The surface this binder covers on the EthD domain-containing protein is a shallow, mixed one. A tryptophan and two neighbouring prolines offer greasy patches, several arginines supply positive charge, and exposed stretches of backbone are open to hydrogen bonds. The binder is a 78-residue minibinder that meets this surface with its first and third helices and the loop before the third. Every effect on binding described here, like every structure, is computed by a prediction model; none is measured at the bench.

Target sequence: MPDPKGLLLVTMEPPASLEDEFNDWYDTEHAPQRRALPGFESASRWVCLAGWPRWLALYDMTSPAAVDTPEYRAVSGSNGTPWSRRVLPRTVGRERVVARQIAPGSATARPVAEVARLVAARYPGQPGPGAVAALVERAGTLPGLLQLRAFATLGADETWVLADYARPLPQDRAVEAFAALGEGGATTLNLYAPYRRGPAA

Starting binder sequence: QREDDRDEREFRELLEEFEQMLQDEDADLEELKRAFDQLYEFLRRIFRRGRGPDIYRFRNMEDYLERQLRQLQRRFLA

Computed backbone of the complex, before any changes:
């Protein structure tokens, strides 16, 4: 069995007055620094349409160990840039999740251009493959499902699910379909659109 | 809408202050608990008003605050 892929999932929300600078910082410095690191396969940003906090960044990694490299440490934590030290303390809802991919084992992030909506949900526990398969079936009742991936959080007994849709998705349908994974009810449930889609897109 | 925008801005400001207090090694536990209680009560008031289609906005905020409370309790029990 190949080693599982990793996910770095980061949420936060700046004050409205700082949001333009926050996005400039994220797009021009923060995400590119991460994407350039060894073991980082993709970086994408998402804006919350329903849920909280407002901003999500996702990084697919060759394994969860990609955040344990000297290169990662050199650009993170107390080694953050002056711009990061200006921006990050003004944000709320900061969460940083490192996880291993548990289903499907080798799937990678869909190109952002293919995705109209992303459902991201967190559940207690790490249920077996039957529970994930049942969620895939419920998610598939909504039109445009491209991919559903499940991840086990390192250091916590919890599962994250990311589901990509090629079409807009009503909030009430997403809430219904993603309300549970096995016996666990969602503790976080967010609906996102990709960020950086232009007006004409 | 205007009242909702004002309430959410105020909640956000209080949350930012609370998170800064959490990072202060010299912060007084009773002050932190009072700040948490104020935030939680404020959120419950907003949640009751915001029982529209975006109920997960407030549920996510509530879950986040409960996780912060657990972290706070661990800090002072260790």
């Amino acid at each position: 069995m190949p080693d599982p892929k990793g996910l770095l999932l980061v949420t936060m929300e700046p004050p409205a007055s700082l949001e333009d600078e926050f996005n400039d910082w994220y797009d021009t410095e923060h995400a590119p620094q991460r994407r350039a690191l060894p073991g980082f396969e993709s970086a994408s940003r998402w804006v919350c349409l329903a849920g909280w906090p407002r901003w999500l960044a996702l990084y697919d990694m060759t394994s969860p160990a990609a955040v344990d490299t000297p290169e990662y440490r050199a650009v993170s934590g107390s080694n953050g840039t002056p711009w990061s030290r200006r921006v990050l303390p003004r944000t709320v809802g900061r969460e940083r999740v490192v996880a291993r991919q548990i289903a499907p084992g080798s799937a990678t992030a869909r190109p952002v251009a293919e995705v109209a909506r992303l459902v991201a949900a967190r559940y207690p526990g790490q249920p077996g493959p039957g529970a994930v398969a049942a969620l895939v079936e419920r998610a598939g009742t909504l039109p445009g499902l491209l991919q559903l991936r499940a991840f086990a959080t390192l250091g916590a007994d919890e599962t994250w699910v990311l589901a990509d849709y090629a079409r807009p998705l009503p909030q009430d349908r997403a809430v219904e379909a993603f309300a549970a994974l096995g016996e666990g009810g969602a503790t976080t449930l967010n609906l996102y659109a990709p960020y950086r889609r232009g007006p004409a897109a | 809408q205007r009242e909702d925008d004002r309430d959410e801005r105020e909640f956000r400001e209080l949350l930012e202050e609370f998170e800064q207090m959490l990072q202060d090694e010299d912060a007084d536990l009773e002050e932190l608990k009072r700040a948490f209680d104020q935030l939680y009560e404020f959120l419950r008031r907003i949640f009751r008003r915001g029982r529209g289609p975006d109920i997960y906005r407030f549920r996510n905020m509530e879950d986040y605050l409960e996780r912060q409370l657990r972290q706070l309790q661990r800090r002072f029990l260790a």

On the target, the main landmarks are Trp52, the loop around Glu13 to Pro15, the stretch from Pro89 to Glu95, Arg122, and the strand from Thr187 to Asn190. In the starting model, the binder's helix 1 lies along the 89–95 stretch, with its Glu16 paired to the target's Arg90 and its Glu19 to Arg94. Helix 3 covers Trp52 and reaches the 187–190 strand. Swaps are always in the binder, and each mutant is compared with the baseline, the best design so far.

The first mutant carries one swap, Y64F, on helix 3. All told, the Y64F variant is predicted to bind the target more strongly, and it becomes the baseline. The binder's Tyr64 packs on the target's Trp52 and Gly93; Phe64 keeps both and adds Glu95. The tyrosine hydroxyl has no hydrogen bond to the target in the starting model, so losing it probably costs nothing and leaves a more apolar face against Trp52.

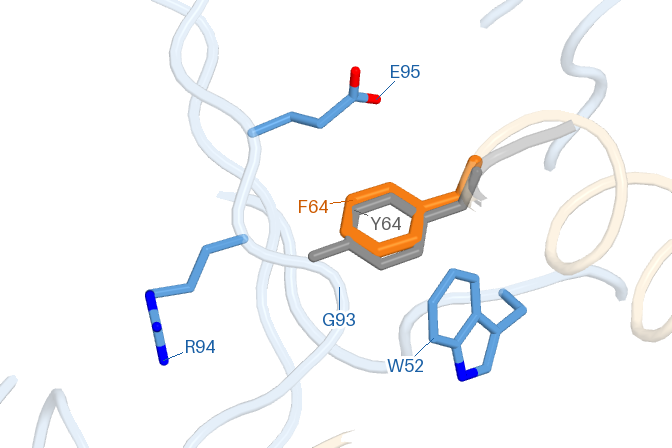
Y64F beside the target's Trp52, Gly93, Arg94 and Glu95, with the old side chain in gray, the new one in orange and the target's residues in blue. Dashes in these pictures mark polar contacts in a single prediction; the description keeps to bonds found in a majority of the models.

The next mutant carries E16L, on helix 1. Predicted binding by the E16L variant trails that of the baseline, which stays as it is. The binder's Glu16 packs on the target's Arg90 and Val92 and forms a salt bridge with Arg90. Leu16 keeps the packing but has no charge to offer the arginine, which is the likely reason for the loss. The binder's Gln20 also drops its hydrogen bond to the backbone of Pro89.

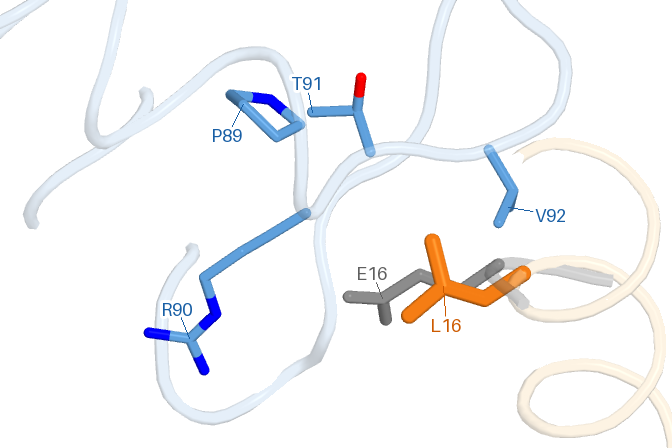
E16L near the target's Pro89, Arg90, Thr91 and Val92.

Another mutant combines E16P, R57E and F64M. The predicted outcome for the three together, with the baseline as the point of comparison, is a large loss, and the baseline stands. In the baseline, the binder's Glu16 pairs with the target's Arg90, Arg57 pairs with Glu13 and packs on Gly51 and Trp52, and Phe64 covers Trp52, Gly93 and Glu95. The model does not place any of the three new side chains reliably, so no contact can be read for them. Proline in the middle of a helix tends to disrupt it, which may contribute, but the three swaps are not separated.

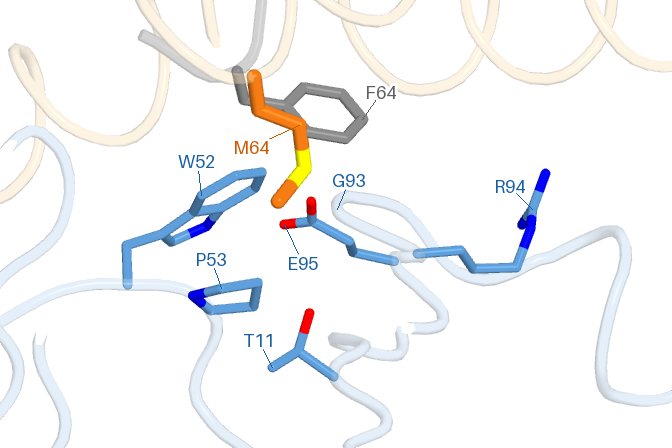
F64M with the target's Thr11, Trp52, Pro53, Gly93, Arg94 and Glu95.

Next come E19D, Y56I and N60E together. If the binder undergoes these three swaps, its complex with the target is expected to form far less readily, so the baseline is kept. Asp19 holds the salt bridge to the target's Arg94 but loses Glu19's packing on Val92 and its hydrogen bond to the Gly93 backbone. Ile56 keeps only Ala50 of Tyr56's contacts, letting go of Val175 and Leu189. Glu60 still packs on Trp52 and bonds to the Leu189 backbone, but gives up Asn60's hydrogen bonds to Asn190 and the Trp52 backbone. The shorter acid at 19 probably reaches less of the target, though its share of the loss is unknown.

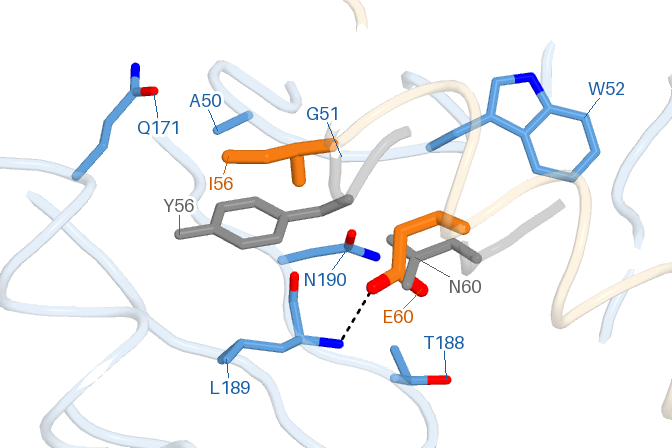
N60E and Y56I among the target's Ala50, Gly51, Trp52, Gln171, Thr188, Leu189 and Asn190.

The following mutant carries E16Q, E19I and Y56F. All told, this variant is predicted to bind the target much more weakly, and the baseline does not change. Gln16 leaves the target's Arg90 and Val92 for Pro15, while Ile19 makes only light contact with Pro89, Thr91 and Val92. Phe56 stays on Val175 and Leu189, trading Ala50 for Ala186. Two acids that pair with target arginines are gone at once, a plausible cause, although Y56F may also matter.

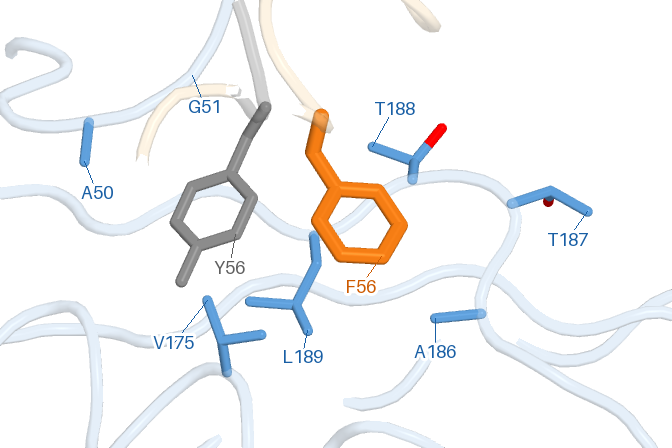
Y56F near the target's Ala50, Gly51, Val175, Ala186, Thr187, Thr188 and Leu189.

E19Q, R57Y and F64Y make up the next mutant. Its predicted binding trails that of the baseline by a wide margin, and the baseline stays. Gln19 still packs on the target's Val92 and bonds to the backbone of Thr91 and Gly93, but it cannot form Glu19's salt bridge with Arg94. Tyr57 keeps Trp52 and loses both Gly51 and Arg57's salt bridge with Glu13. Tyr64 gains a hydrogen bond to the Arg94 backbone while losing Glu95. The missing charge pairs are the likeliest explanation, without showing which swap does most harm.

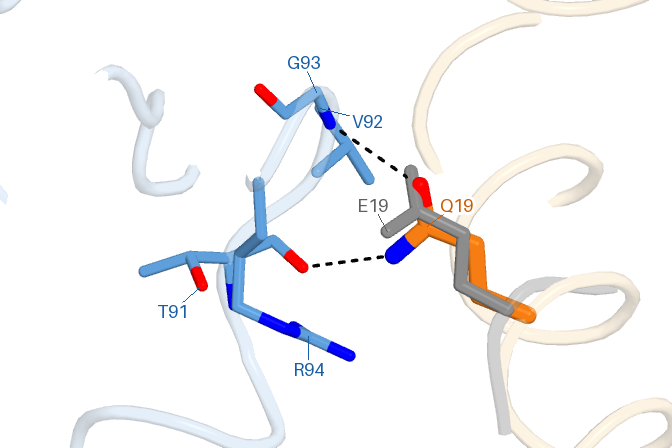
E19Q facing the target's Thr91, Val92, Gly93 and Arg94.

The next mutant has R12H, M61S and F64Y. The predicted outcome, with the baseline as the point of comparison, is a large loss, and the baseline holds. His12 still packs on the target's Pro15 and Val92, adds Pro14, and keeps a hydrogen bond to the Arg90 backbone, but not the one to Glu13. Ser61 remains against Trp52, as Met61 was, and Tyr64 keeps Trp52 and Gly93 without Glu95. Serine is much smaller than methionine and probably covers less of the tryptophan; this mutant alone cannot confirm that.

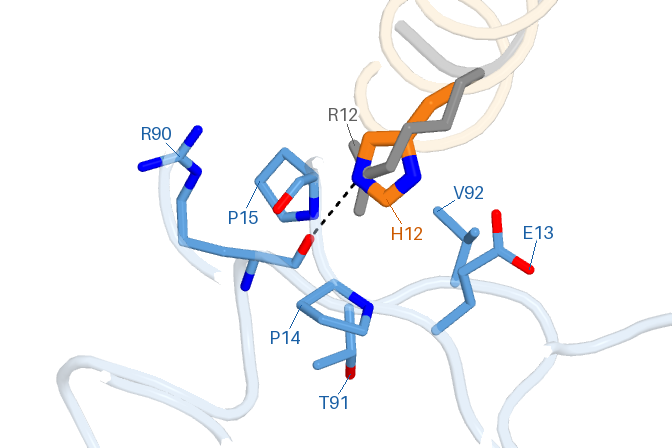
R12H by the target's Glu13, Pro14, Pro15, Arg90, Thr91 and Val92.

Q23E, Y56Q and D63S arrive together. If the binder undergoes these swaps, its complex with the target is expected to form more readily, and all three are carried forward in a new baseline. Gln23 has no steady contact, whereas Glu23 forms a salt bridge with the target's Arg94. Gln56 gives up Tyr56's packing on Ala50 and Val175 but stays on Leu189 and bonds to its backbone. Ser63 loses Asp63's salt bridge with Arg122 and bonds to the Thr187 backbone instead. The new charge pair at 23 is a reasonable source of the gain, though the swaps are not tested apart.

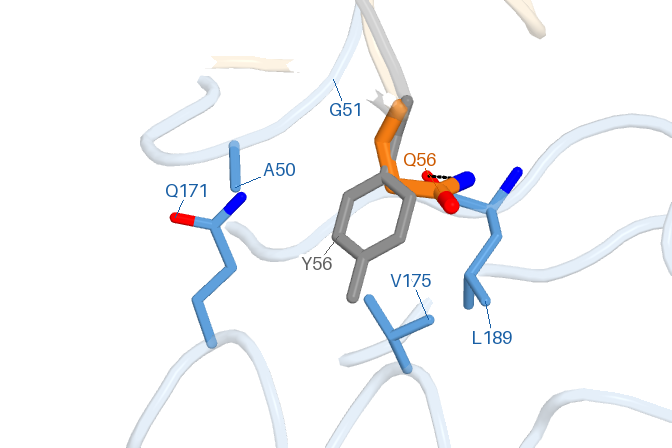
Y56Q near the target's Ala50, Gly51, Gln171, Val175 and Leu189.

Against this new baseline, a mutant carries R12F, M61Q and E62R. All told, the variant is predicted to bind the target about equally well, and the baseline is retained. Phe12 loses Arg12's hydrogen bonds to the backbone of the target's Glu13 and Arg90, but packs on Glu13, Pro14, Pro15 and Val92. Gln61 stays on Trp52, and residue 62 touches nothing steadily before or after. Apolar packing on the prolines may make up for the lost hydrogen bonds.

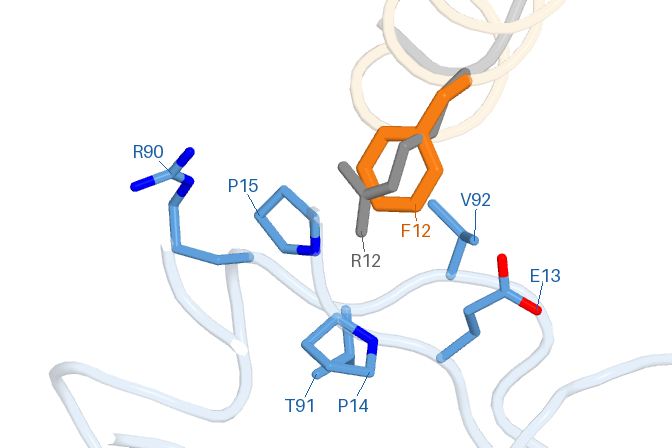
R12F against the target's Glu13, Pro14, Pro15, Arg90, Thr91 and Val92.

R67W, on helix 3, is a single swap. Predicted binding by the R67W variant falls far short of the baseline, which remains in place. The binder's Arg67 forms a salt bridge with the target's Glu95 and packs on Arg122, despite the like charge there. Trp67 only grazes Glu95. A neutral ring cannot replace the charge pair, which probably explains much of the loss.

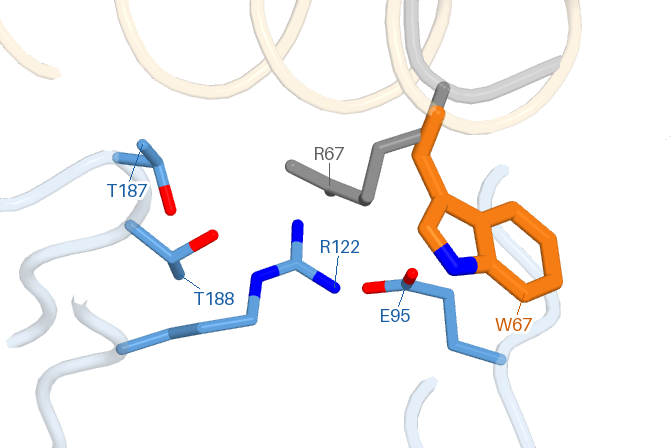
R67W near the target's Glu95, Arg122, Thr187 and Thr188.

The next mutant joins R12F, E16L and M61Q. The predicted outcome, with the baseline as the point of comparison, is a wash, so the baseline stays. Phe12 again packs on the target's Glu13, Pro14, Pro15 and Val92, and Gln61 on Trp52. Leu16 loses the salt bridge with Arg90 but gains Val92. The added apolar contact may offset the lost polar ones, which suggests that the cost of E16L depends on its surroundings.

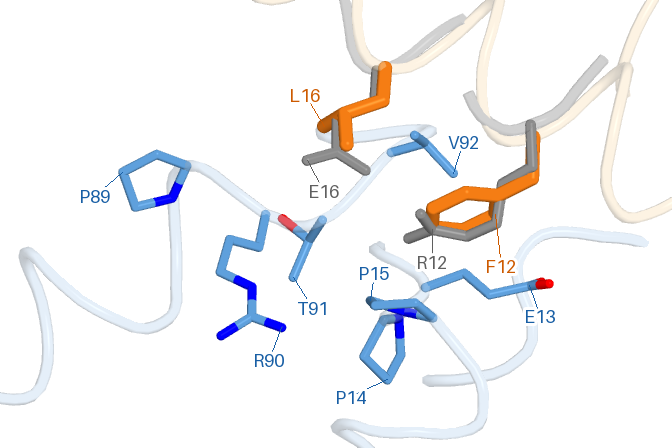
R12F and E16L along the target's Glu13, Pro14, Pro15, Pro89, Arg90, Thr91 and Val92.

R12Q, L15M and E16P follow as a trio. If the binder undergoes them, its complex with the target is expected to form far less readily, and the baseline is unchanged. Gln12 has no steady contact, where Arg12 reached the target's Pro15, Val92 and the backbone of Glu13 and Arg90. Met15 keeps Leu15's place on Trp52 and Val92. Pro16 touches Val92 but loses Arg90. Proline's poor fit within a helix probably adds to the lost contacts, in unknown proportion.

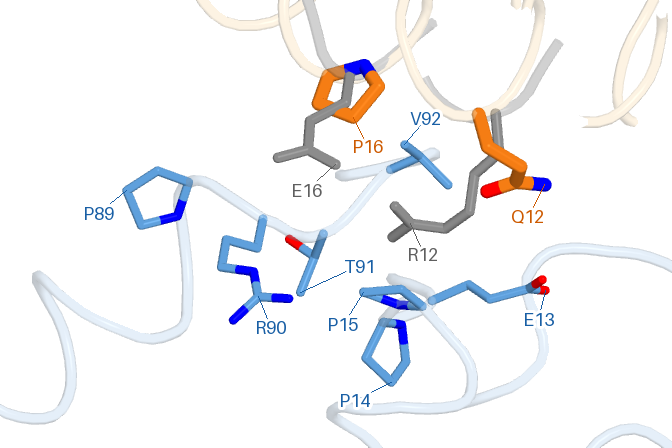
R12Q and E16P by the target's Glu13, Pro14, Pro15, Pro89, Arg90, Thr91 and Val92.

R67H puts a different side chain at position 67. All told, the R67H variant is predicted to bind the target more weakly, and the baseline is kept. His67 makes only faint contact with the target's Glu95 and Arg122. Histidine is shorter than arginine and mostly uncharged at neutral pH, so it is likely a poor substitute in the salt bridge with Glu95.

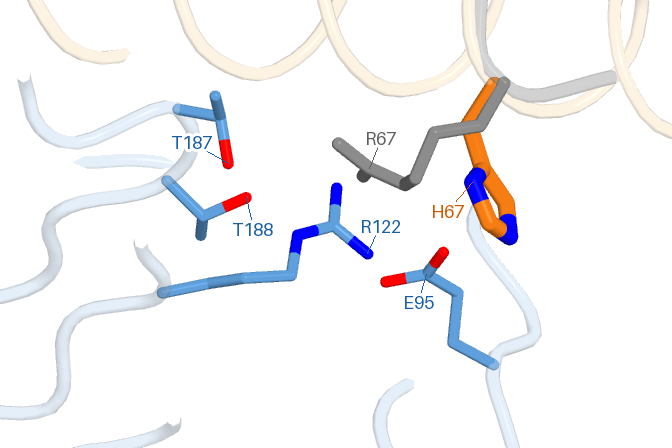
R67H near the target's Glu95, Arg122, Thr187 and Thr188.

Another mutant combines E16L, D54G and F64Y. Its predicted binding trails that of the baseline, which does not move. Leu16 packs on the target's Arg90 and Val92 without Glu16's salt bridge to Arg90. Residue 54 has no steady contact either way, and Tyr64 packs on the same residues as Phe64: Trp52, Gly93 and Glu95. The lost charge pair is the clearest change, but the contacts do not settle how the loss divides.

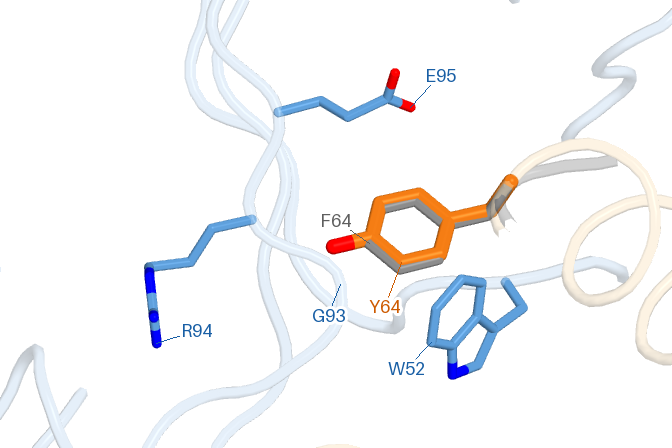
F64Y beside the target's Trp52, Gly93, Arg94 and Glu95.

E19L, E23R and F64Y come next. The predicted outcome, with the baseline as the point of comparison, is a loss, and the baseline stands. Leu19 keeps the target's Val92 but not Glu19's hydrogen bonds to the backbone of Gly93 and Arg94. Arg23 gives up the salt bridge with Arg94 and settles on Pro89, bonding to its backbone. Tyr64 keeps Phe64's packing. Placing positive charge at 23, near a target arginine, is probably unfavourable, though E19L may weigh as much.

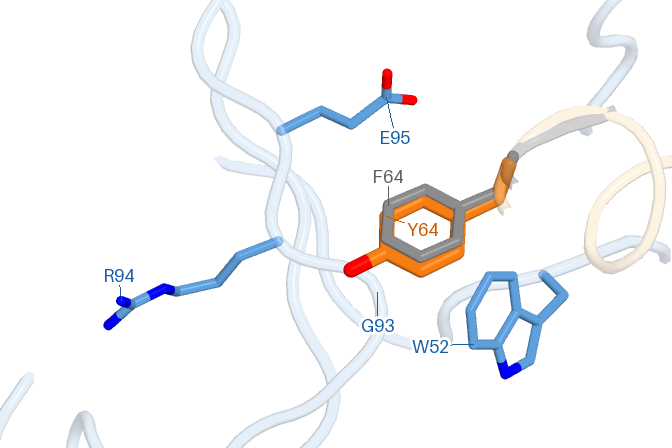
F64Y with the target's Trp52, Gly93, Arg94 and Glu95.

Q73E is a single swap towards the end of helix 3. If the binder undergoes Q73E, its complex with the target is expected to form about as readily, and the baseline is kept. Neither Gln73 nor Glu73 has a steady contact with the target, so the added charge probably sits too far away to matter.

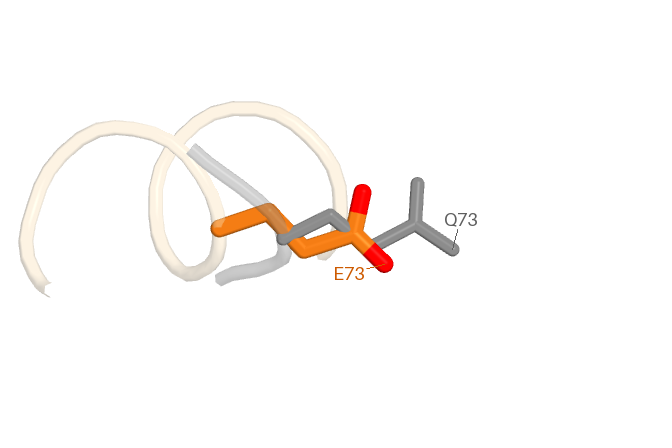
Q73E, with no target residue close enough to be drawn.

L72I changes the residue just before it. All told, the L72I variant is predicted to bind the target no differently, and the baseline stays. Neither side chain touches the target steadily, and the two are similar in size and greasiness, so little change is unsurprising.

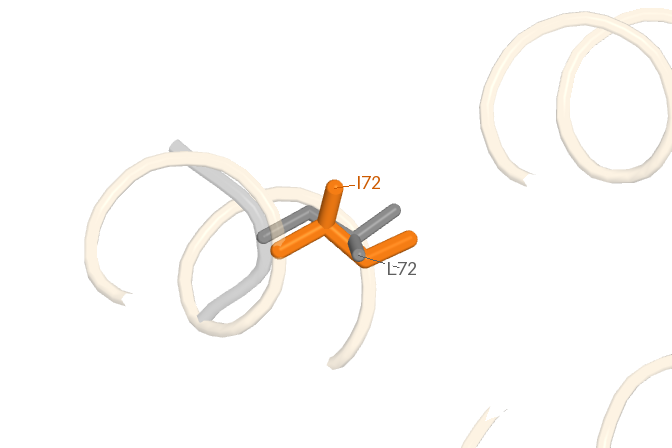
L72I, with no target residue close enough to be drawn.

M61S now appears alone. Predicted binding by the M61S variant trails far behind the baseline, which is retained. Ser61 still packs on the target's Trp52, but its small side chain probably covers less of the ring than Met61. Size seems to matter more than polarity here, since the longer, polar Gln61 appears in two mutants that hold level. Contacts from the binder's Glu16, Glu19 and Gln20 to the 89–94 stretch also thin out.

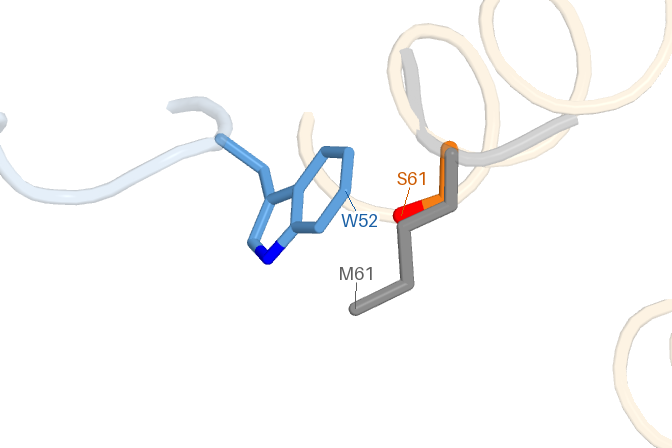
M61S against the target's Trp52.

The overall best is therefore the baseline set by Q23E, Y56Q and D63S on top of Y64F. It is predicted to bind far more strongly than the starting design, and the model is confident of its interface.

Final binder sequence: QREDDRDEREFRELLEEFEQMLEDEDADLEELKRAFDQLYEFLRRIFRRGRGPDIQRFRNMESFLERQLRQLQRRFLA

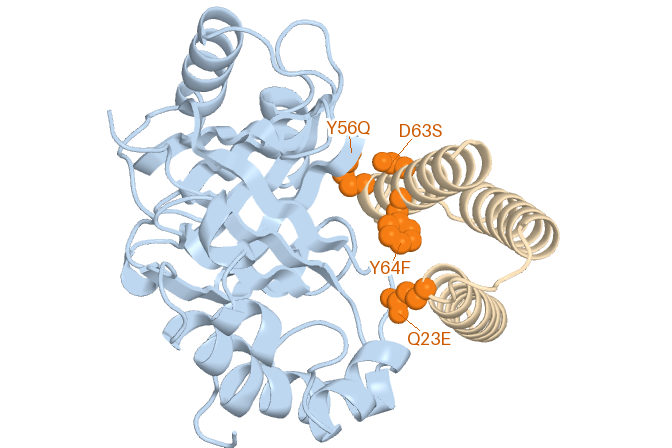
The whole final complex, with the target in pale blue, the binder in pale orange and the side chains that differ from the start as orange spheres.

What the predictions favor on this target is a broad cover over Trp52, flanked by well-placed charges. Binder position 64 wants a flat, apolar phenylalanine, and position 61 a side chain long enough to lie on Trp52: methionine serves, glutamine seems tolerated, and serine is too small. Position 67 wants arginine, to pair with the target's Glu95.

Helix 1 wants acids facing the target's arginines. Glu16 pairs with Arg90; leucine there costs binding alone but is tolerated beside R12F and M61Q. Glu23 pairs with Arg94, while Glu19 packs on Val92 and bonds to nearby backbone. Every mutant that replaces Glu19 is predicted to do worse, always with other swaps present. Position 12 accepts arginine or, in the company tested, phenylalanine against the prolines.

Near the 187–190 strand, small or medium polar side chains suit the best design: Gln56, Asn60 and Ser63, all bonding to backbone. Their separate worth is untested. The things to avoid are proline within helix 1, loss of the charge at 67, and a short side chain over Trp52. Positions 72 and 73 lie off the interface, and the single swaps tried there make little predicted difference.